Student: The target is a bacterial enoyl-CoA hydratase: MEVFSSLSEFEGSAGRELGPTDWKLITQDRVDCFADATDDHQWIHVDPERAATGPFGGTIAHGLLTLSLLPGFMHELYEVQGVKMAINYGLNKVRFINPVPVGGRLRARSRIEQATRLDSGVQATFVTTIEIEDAQKPAAVIESIVRYVG

The starting minibinder is: SRPPIYRLFDAMPDEYSQPLMNDLQQVESAEEILAVLERHMEQMMAEGVASPEIQSLFEQLMERAREFIRQ

Backbone model:
């Protein structure tokens, strides 16, 4: 974990590389929970018996589940001290590259692309890569925006 | 080792792997799996971008689909 002791220190952090996190196991239980939360019960995610003879040889996680892990991964990657709050402001780009098998492991690494002073605080843009254990290509690449109020 | 489908995605350029991944998420049967695999391999062969490794992985996957059709 990288710790920025102040918003001023964080403002100077463009180009900083963060991570990787520890590996996170993607369980069928997690995928089933995400399916229930999002009303997406397509059999390739939630039906292991059918998926075993399907195109991926087993169930896969939803692409959006991988994206949904971003805040948890970012919490593991860095902290900015001395701020009143952090706002997940938005996403500029998301690319889903490889399928994520259930039973696979994910981790994140990120780069601070920009950190810009605004009237109300600092806005940062991150490019985060979600890696799959033993794969040569990532699960996703995400450009995200956080605003710090402080 | 990782299953052939994941090794195939690692070996393919993203321009080709992403359409294949999208089509495979839409299949409902082994017949459809085979049809998708055949179409994508034929396209890559015609464009001259299917390495021997890629061809071998497609052929393994197609044979597995044929086995399921015969069941």
């Amino acid at each position: 974990m990288e710790v920025f002791s102040s918003l001023s220190e964080f403002e100077g952090s463009a180009g900083r590389e963060l991570g990787p996190t520890d590996w996170k196991l993607i369980t069928q239980d997690r995928v089933d929970c995400f399916a229930d939360a999002t009303d997406d019960h397509q059999w390739i995610h939630v039906d292991p018996e059918r998926a075993a003879t399907g195109p991926f040889g087993g169930t896969i996680a939803h692409g959006l589940l991988t994206l949904s892990l971003l805040p948890g991964f970012m919490h593991e990657l860095y902290e900015v001290q001395g701020v009143k709050m952090a706002i997940n402001y938005g996403l500029n780009k998301v690319r889903f590259i490889n399928p994520v098998p259930v039973g696979g492991r994910l981790r994140a690494r990120s780069r601070i692309e920009q950190a810009t002073r605004l009237d109300s605080g600092v806005q940062a843009t991150f490019v985060t890569t979600i890696e799959i254990e033993d794969a040569q290509k990532p699960a996703a690449v995400i450009e995200s925006i956080v605003r710090y109020v402080g | 080792s990782r299953p052939p489908i994941y090794r195939l995605f690692d070996a393919m350029p993203d321009e080709y792997s992403q359409p294949l991944m999208n089509d495979l998420q839409q299949v409902e049967s082994a017949e459809e799996i085979l049809a998708v695999l055949e179409r994508h391999m034929e396209q890559m062969m015609a464009e001259g971008v299917a390495s021997p490794e890629i061809q071998s992985l497609f052929e393994q996957l197609m044979e597995r689909a044929r086995e399921f059709i015969r069941q």

Tutor: Every structure and binding effect here is computed, not measured.

Student: What about R2F with D10E? Binder Arg2 touches target Asp134 and Ala135; Asp10 hydrogen-bonds to target Asn98 and the Gln136 and Lys137 backbone.

Tutor: Computed binding goes down. Phe2 keeps Arg2's neighbours, but Glu10 holds only Gln136. Its extra length may misplace the carboxylate, though neither swap is isolated.

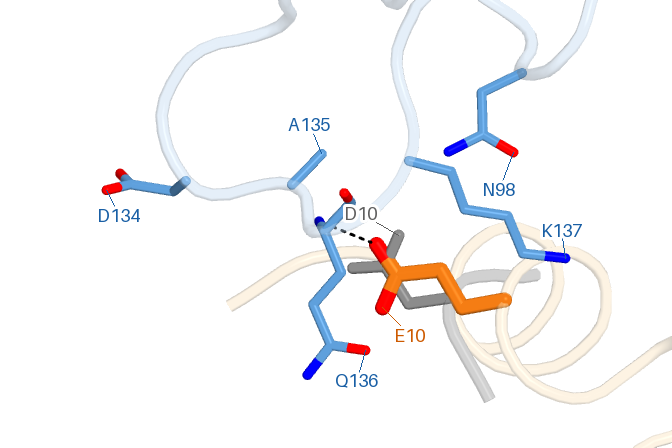
D10E near target Asn98, Gln136 and Lys137, with the old side chain gray, the new orange and target residues blue. Throughout, dashed lines are the polar contacts of just the one model drawn; the discussion ignores those that don't recur across predictions.

Student: And R2N with F9W? Binder Phe9 lies against target Phe56 and Pro99.

Tutor: Computed binding drops sharply, with no reliable placement. Tryptophan may be too bulky there, but either swap could be responsible.

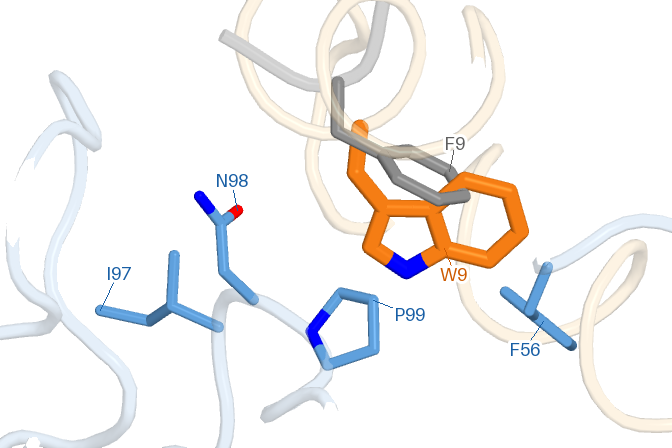
F9W near target Phe56 and Pro99.

Student: V27M with F68W? Binder Val27 meets target Pro55, and Phe68 meets Thr53.

Tutor: Computed binding falls steeply. Trp68 keeps Thr53, but Met27 leaves Pro55 and only grazes target Trp43. Compact valine may suit that loop better.

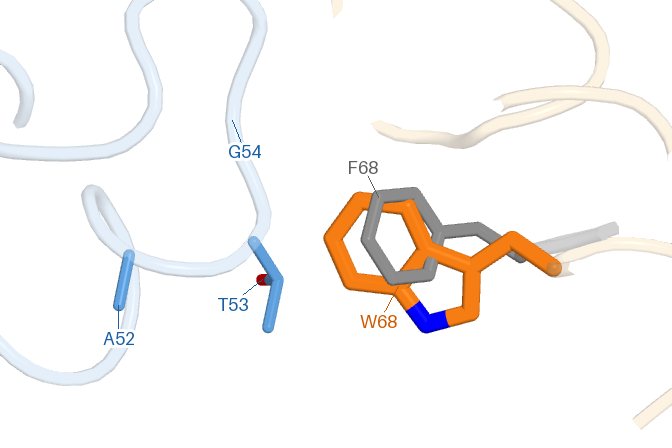
F68W near target Thr53.

Student: R2W alone, replacing the arginine beside target Asp134 and Ala135?

Tutor: Down goes computed binding. Trp2 adds target Pro101, Ile132 and a hydrogen bond to Asp134's backbone, so contacts don't explain the loss.

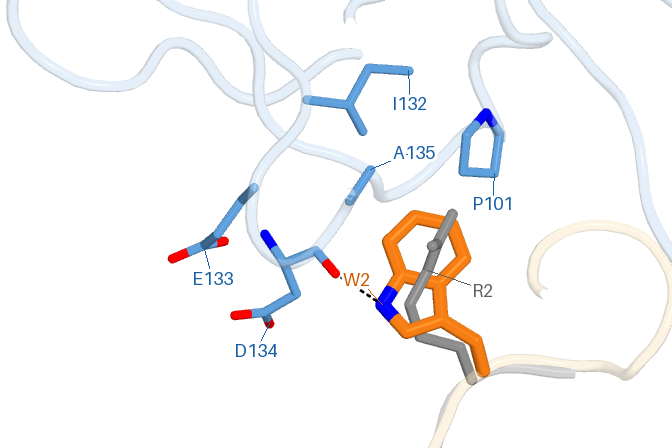
R2W near target Pro101, Ile132 and Asp134.

Student: F68Y, at the contact with target Thr53?

Tutor: Computed binding holds about level. Tyr68 keeps that contact, and its hydroxyl apparently adds little. The starting design remains the incumbent.

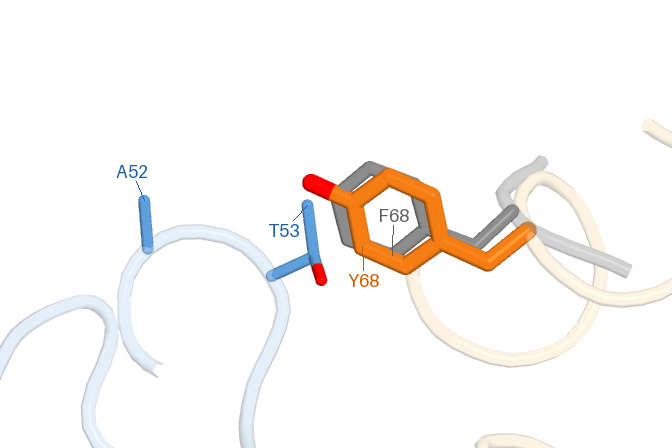
F68Y near target Ala52 and Thr53.

Student: Suppose F68Y comes with L24V. Binder Leu24, in helix 2, rests on target Pro55 and Phe56.

Tutor: Computed binding goes far down. Val24 retains both neighbours, but binder Val27 loses Pro55. Since F68Y alone is neutral, valine is the likely cause, perhaps because its short, branched side chain fits poorly and disfavors helices.

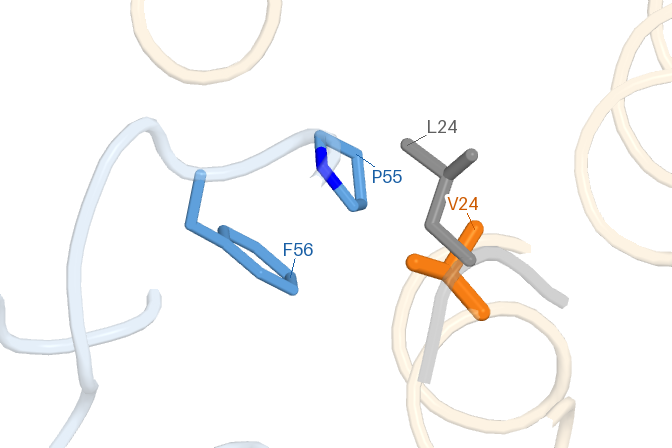
L24V near target Pro55 and Phe56.

Student: I5M? Binder Ile5, in helix 1, touches target Phe56.

Tutor: That lowers computed binding. Met5 also reaches target Pro55, but binder Gln25 loses Phe56 and Glu28 loses its hydrogen bond to target Trp43. The longer chain may unsettle neighbouring packing.

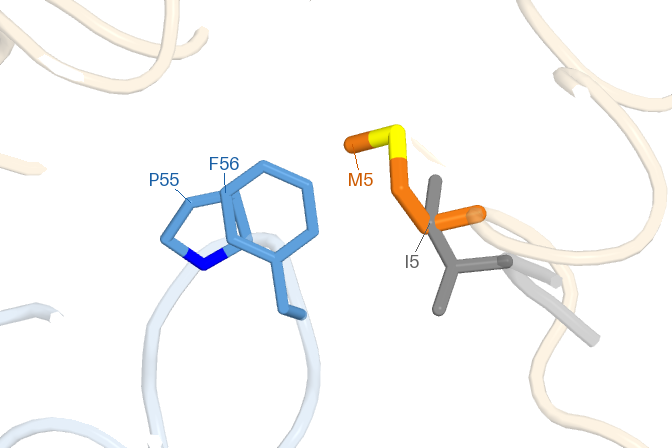
I5M near target Pro55 and Phe56.

Student: How about I5H with L24I, where both old residues touch target Phe56?

Tutor: Computed binding plunges, and the complex is uncertain. Polar histidine may suit this greasy patch poorly, and isoleucine branches near the backbone like valine. Their effects can't be separated.

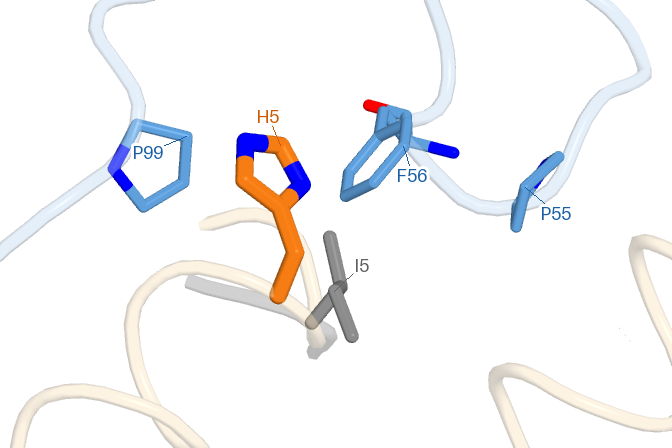
I5H near target Pro55, Phe56 and Pro99.

Student: F9L, replacing the ring against target Phe56 and Pro99?

Tutor: Computed binding goes up, making this the incumbent. Leu9 gives up Phe56 but keeps Pro99 and its backbone hydrogen bond to target Lys137. Binder Arg2 gains a bond to the target's Asp134 backbone, while Glu28 loses its Trp43 bond. A smaller hydrophobe may let the helix settle better.

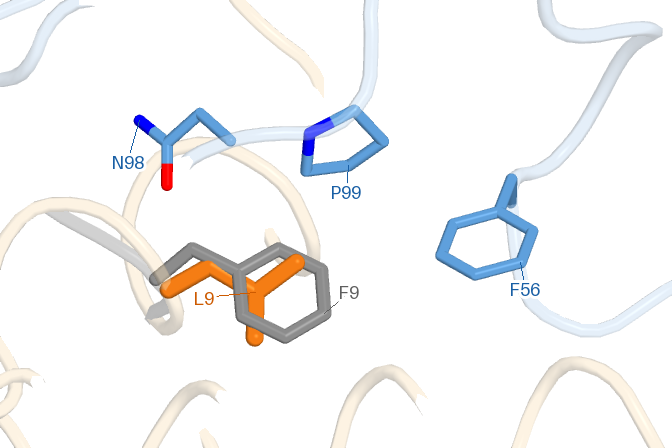
F9L near target Phe56 and Pro99.

Student: R2E with R64S? Binder Arg2 now bonds to target Asp134's backbone, and Arg64 brushes Ala52.

Tutor: Computed binding declines. Neither replacement makes lasting target contact. Asp134 might repel glutamate, though R64S could also contribute.

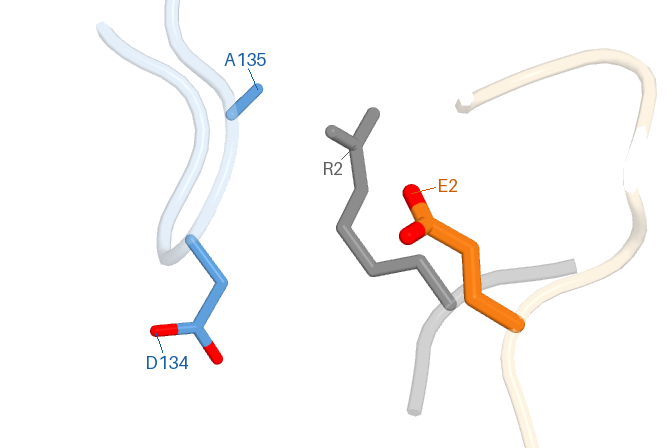
R2E near target Asp134 and Ala135.

Student: D10E with S17A? Binder Asp10 bonds to the target's Gln136 and Lys137 backbone, and Ser17 to Lys137.

Tutor: The drop in computed binding is large, leaving no trustworthy arrangement. Alanine lacks serine's hydroxyl and glutamate may overshoot, so both holds on that loop could suffer.

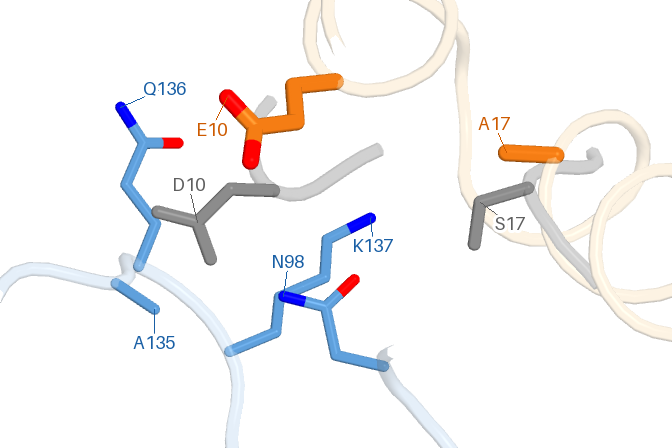
D10E and S17A near target Asn98, Gln136 and Lys137.

Student: Y6H with Q18N? Binder Tyr6 covers target Pro99 and Pro101; Gln18 hydrogen-bonds to target Phe96's backbone.

Tutor: Computed binding goes down heavily, and placement is unresolved. Histidine offers the prolines a smaller ring, and asparagine may fall short of the backbone. Either could matter.

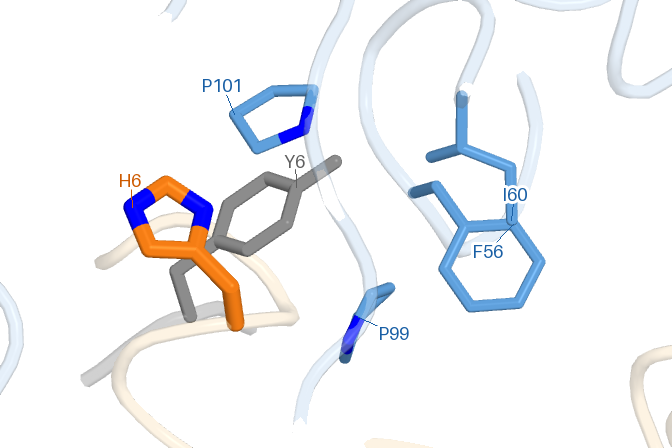
Y6H near target Pro99 and Pro101.

Student: What does R2W do alongside Leu9, where Arg2 bonds to target Asp134's backbone?

Tutor: It sends computed binding far down. Trp2 touches target Ile132, Asp134 and Ala135 and bonds to the Glu133 and Asp134 backbone. Those contacts offer no clear explanation.

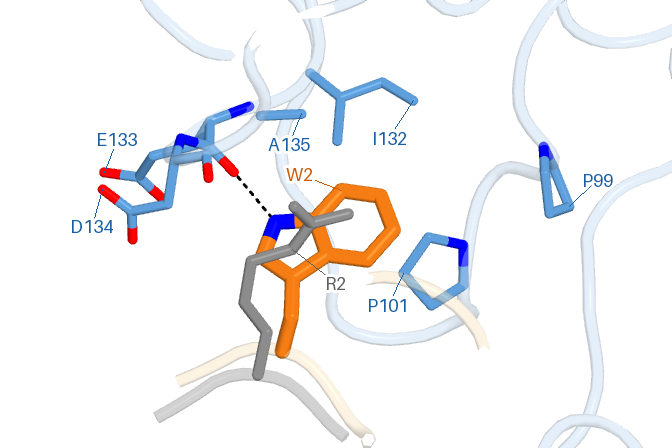
R2W near target Ile132, Glu133 and Asp134.

Student: And R2W with I33T? Binder Ile33, in helix 3, touches target Gly54 and Pro55.

Tutor: Computed binding rises, and both swaps enter the incumbent. Thr33 keeps only Pro55, while Trp2 moves onto target Pro101, Gly103 and Gly104, where absent glycine side chains may leave room for its flat ring. Binder Met21 gains target Ile97, and Glu28 regains Trp43. Since R2W alone loses, I33T appears to make the difference, possibly by shifting how the binder sits, but it is untested alone.

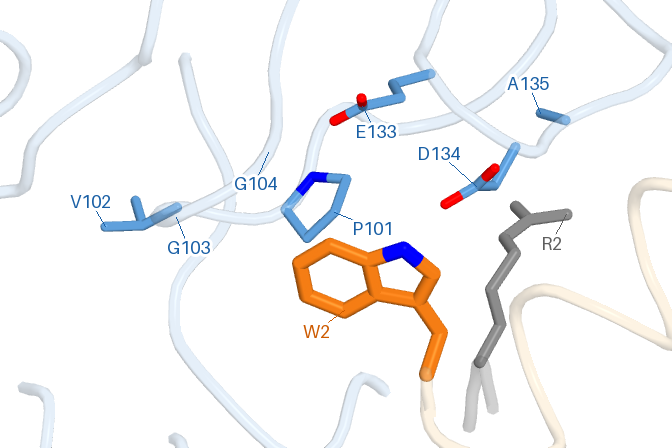
R2W near target Pro101, Gly103 and Gly104.

Student: W2F with P13A? Binder Trp2 has that proline and glycine patch, and Pro13 skims target Lys137.

Tutor: Computed binding goes down. Ala13 still skims Lys137, but Phe2 leaves the patch for target Ala135. The smaller ring may cover it poorly, although losing proline's rigidity could also count.

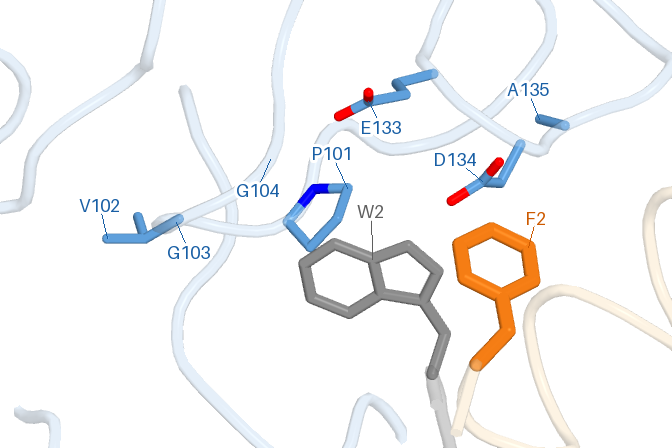
W2F near target Pro101, Gly103, Gly104 and Ala135.

Student: E28M? Binder Glu28 hydrogen-bonds to target Trp43 and forms a salt bridge and backbone bond with Arg50.

Tutor: It reduces computed binding. Met28 makes only glancing contact with either. An uncharged side chain cannot pair with arginine, which probably explains the loss.

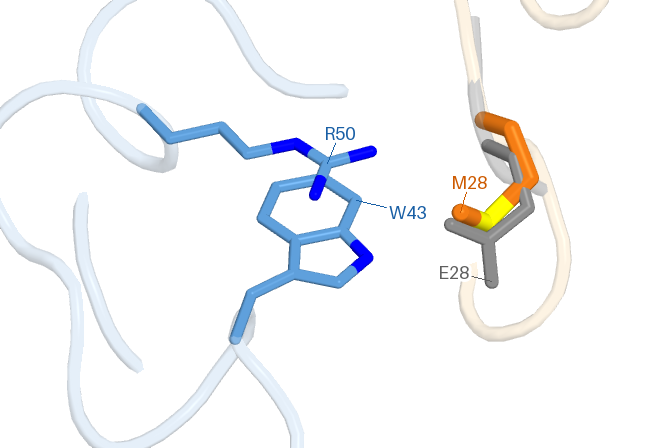
E28M near target Trp43 and Arg50.

Student: M21F with F68I? Binder Met21 lies along target Ile97, Asn98 and Pro99, and Phe68 against Thr53.

Tutor: Up goes computed binding, and both swaps are kept. Phe21 holds those neighbours and adds target Phe56, while Ile68 keeps Thr53; binder Gln25 loses target Ile60. The ring may fill the hydrophobic space better, though neither swap earns sole credit.

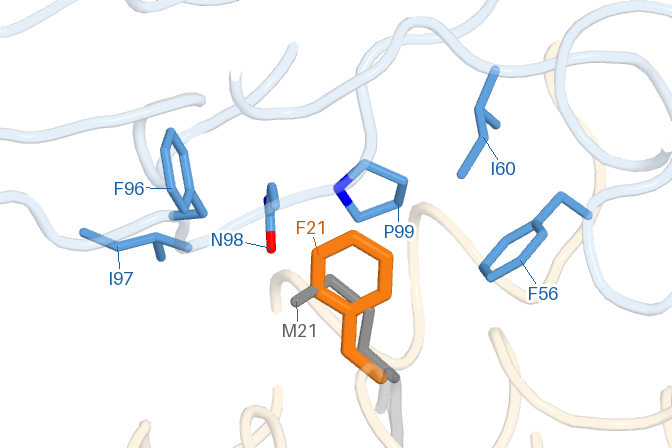
M21F near target Phe56, Ile97, Asn98 and Pro99.

Student: Which design is best overall?

Tutor: That one, carrying R2W, F9L, M21F, I33T and F68I. Its computed binding is far above the start's, with a confidently predicted interface: SWPPIYRLLDAMPDEYSQPLFNDLQQVESAEETLAVLERHMEQMMAEGVASPEIQSLFEQLMERAREIIRQ

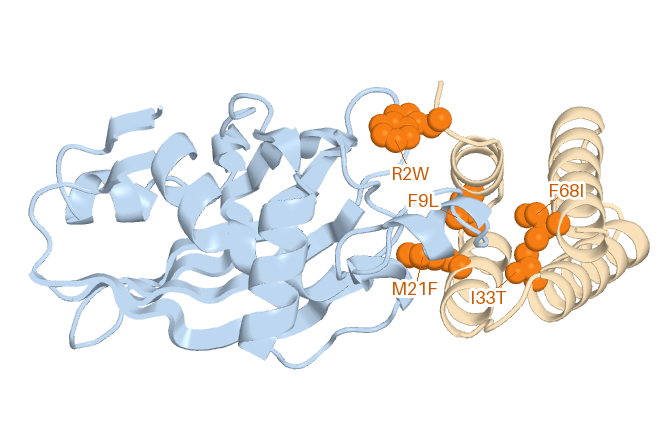
The whole final complex, with the target pale blue, the binder pale orange and side chains differing from the start as orange spheres.

Student: So what does this target want?

Tutor: The predictions favor well-fitted hydrophobic cover for target Pro55, Phe56, Pro99 and Pro101, from binder Ile5, Tyr6, Leu9, Phe21, Leu24 and Val27. Trp2 beside the target glycines is favored only in the design carrying Thr33, while position 68 appears to accept several sizable side chains.

Around that core, they favor precise polar partners: binder Asp10 for target Asn98 and the Gln136 and Lys137 backbone, Asp14 and Ser17 for Lys137, Gln18 for the Phe96 and Ile97 backbone, and acidic Glu28 for Arg50 and Trp43.

They argue against methionine at binder positions 5 or 28, valine at 24 and, less certainly because the swaps are paired, glutamate at 10 or tryptophan at 9. Extra contacts alone are no guarantee of better computed binding.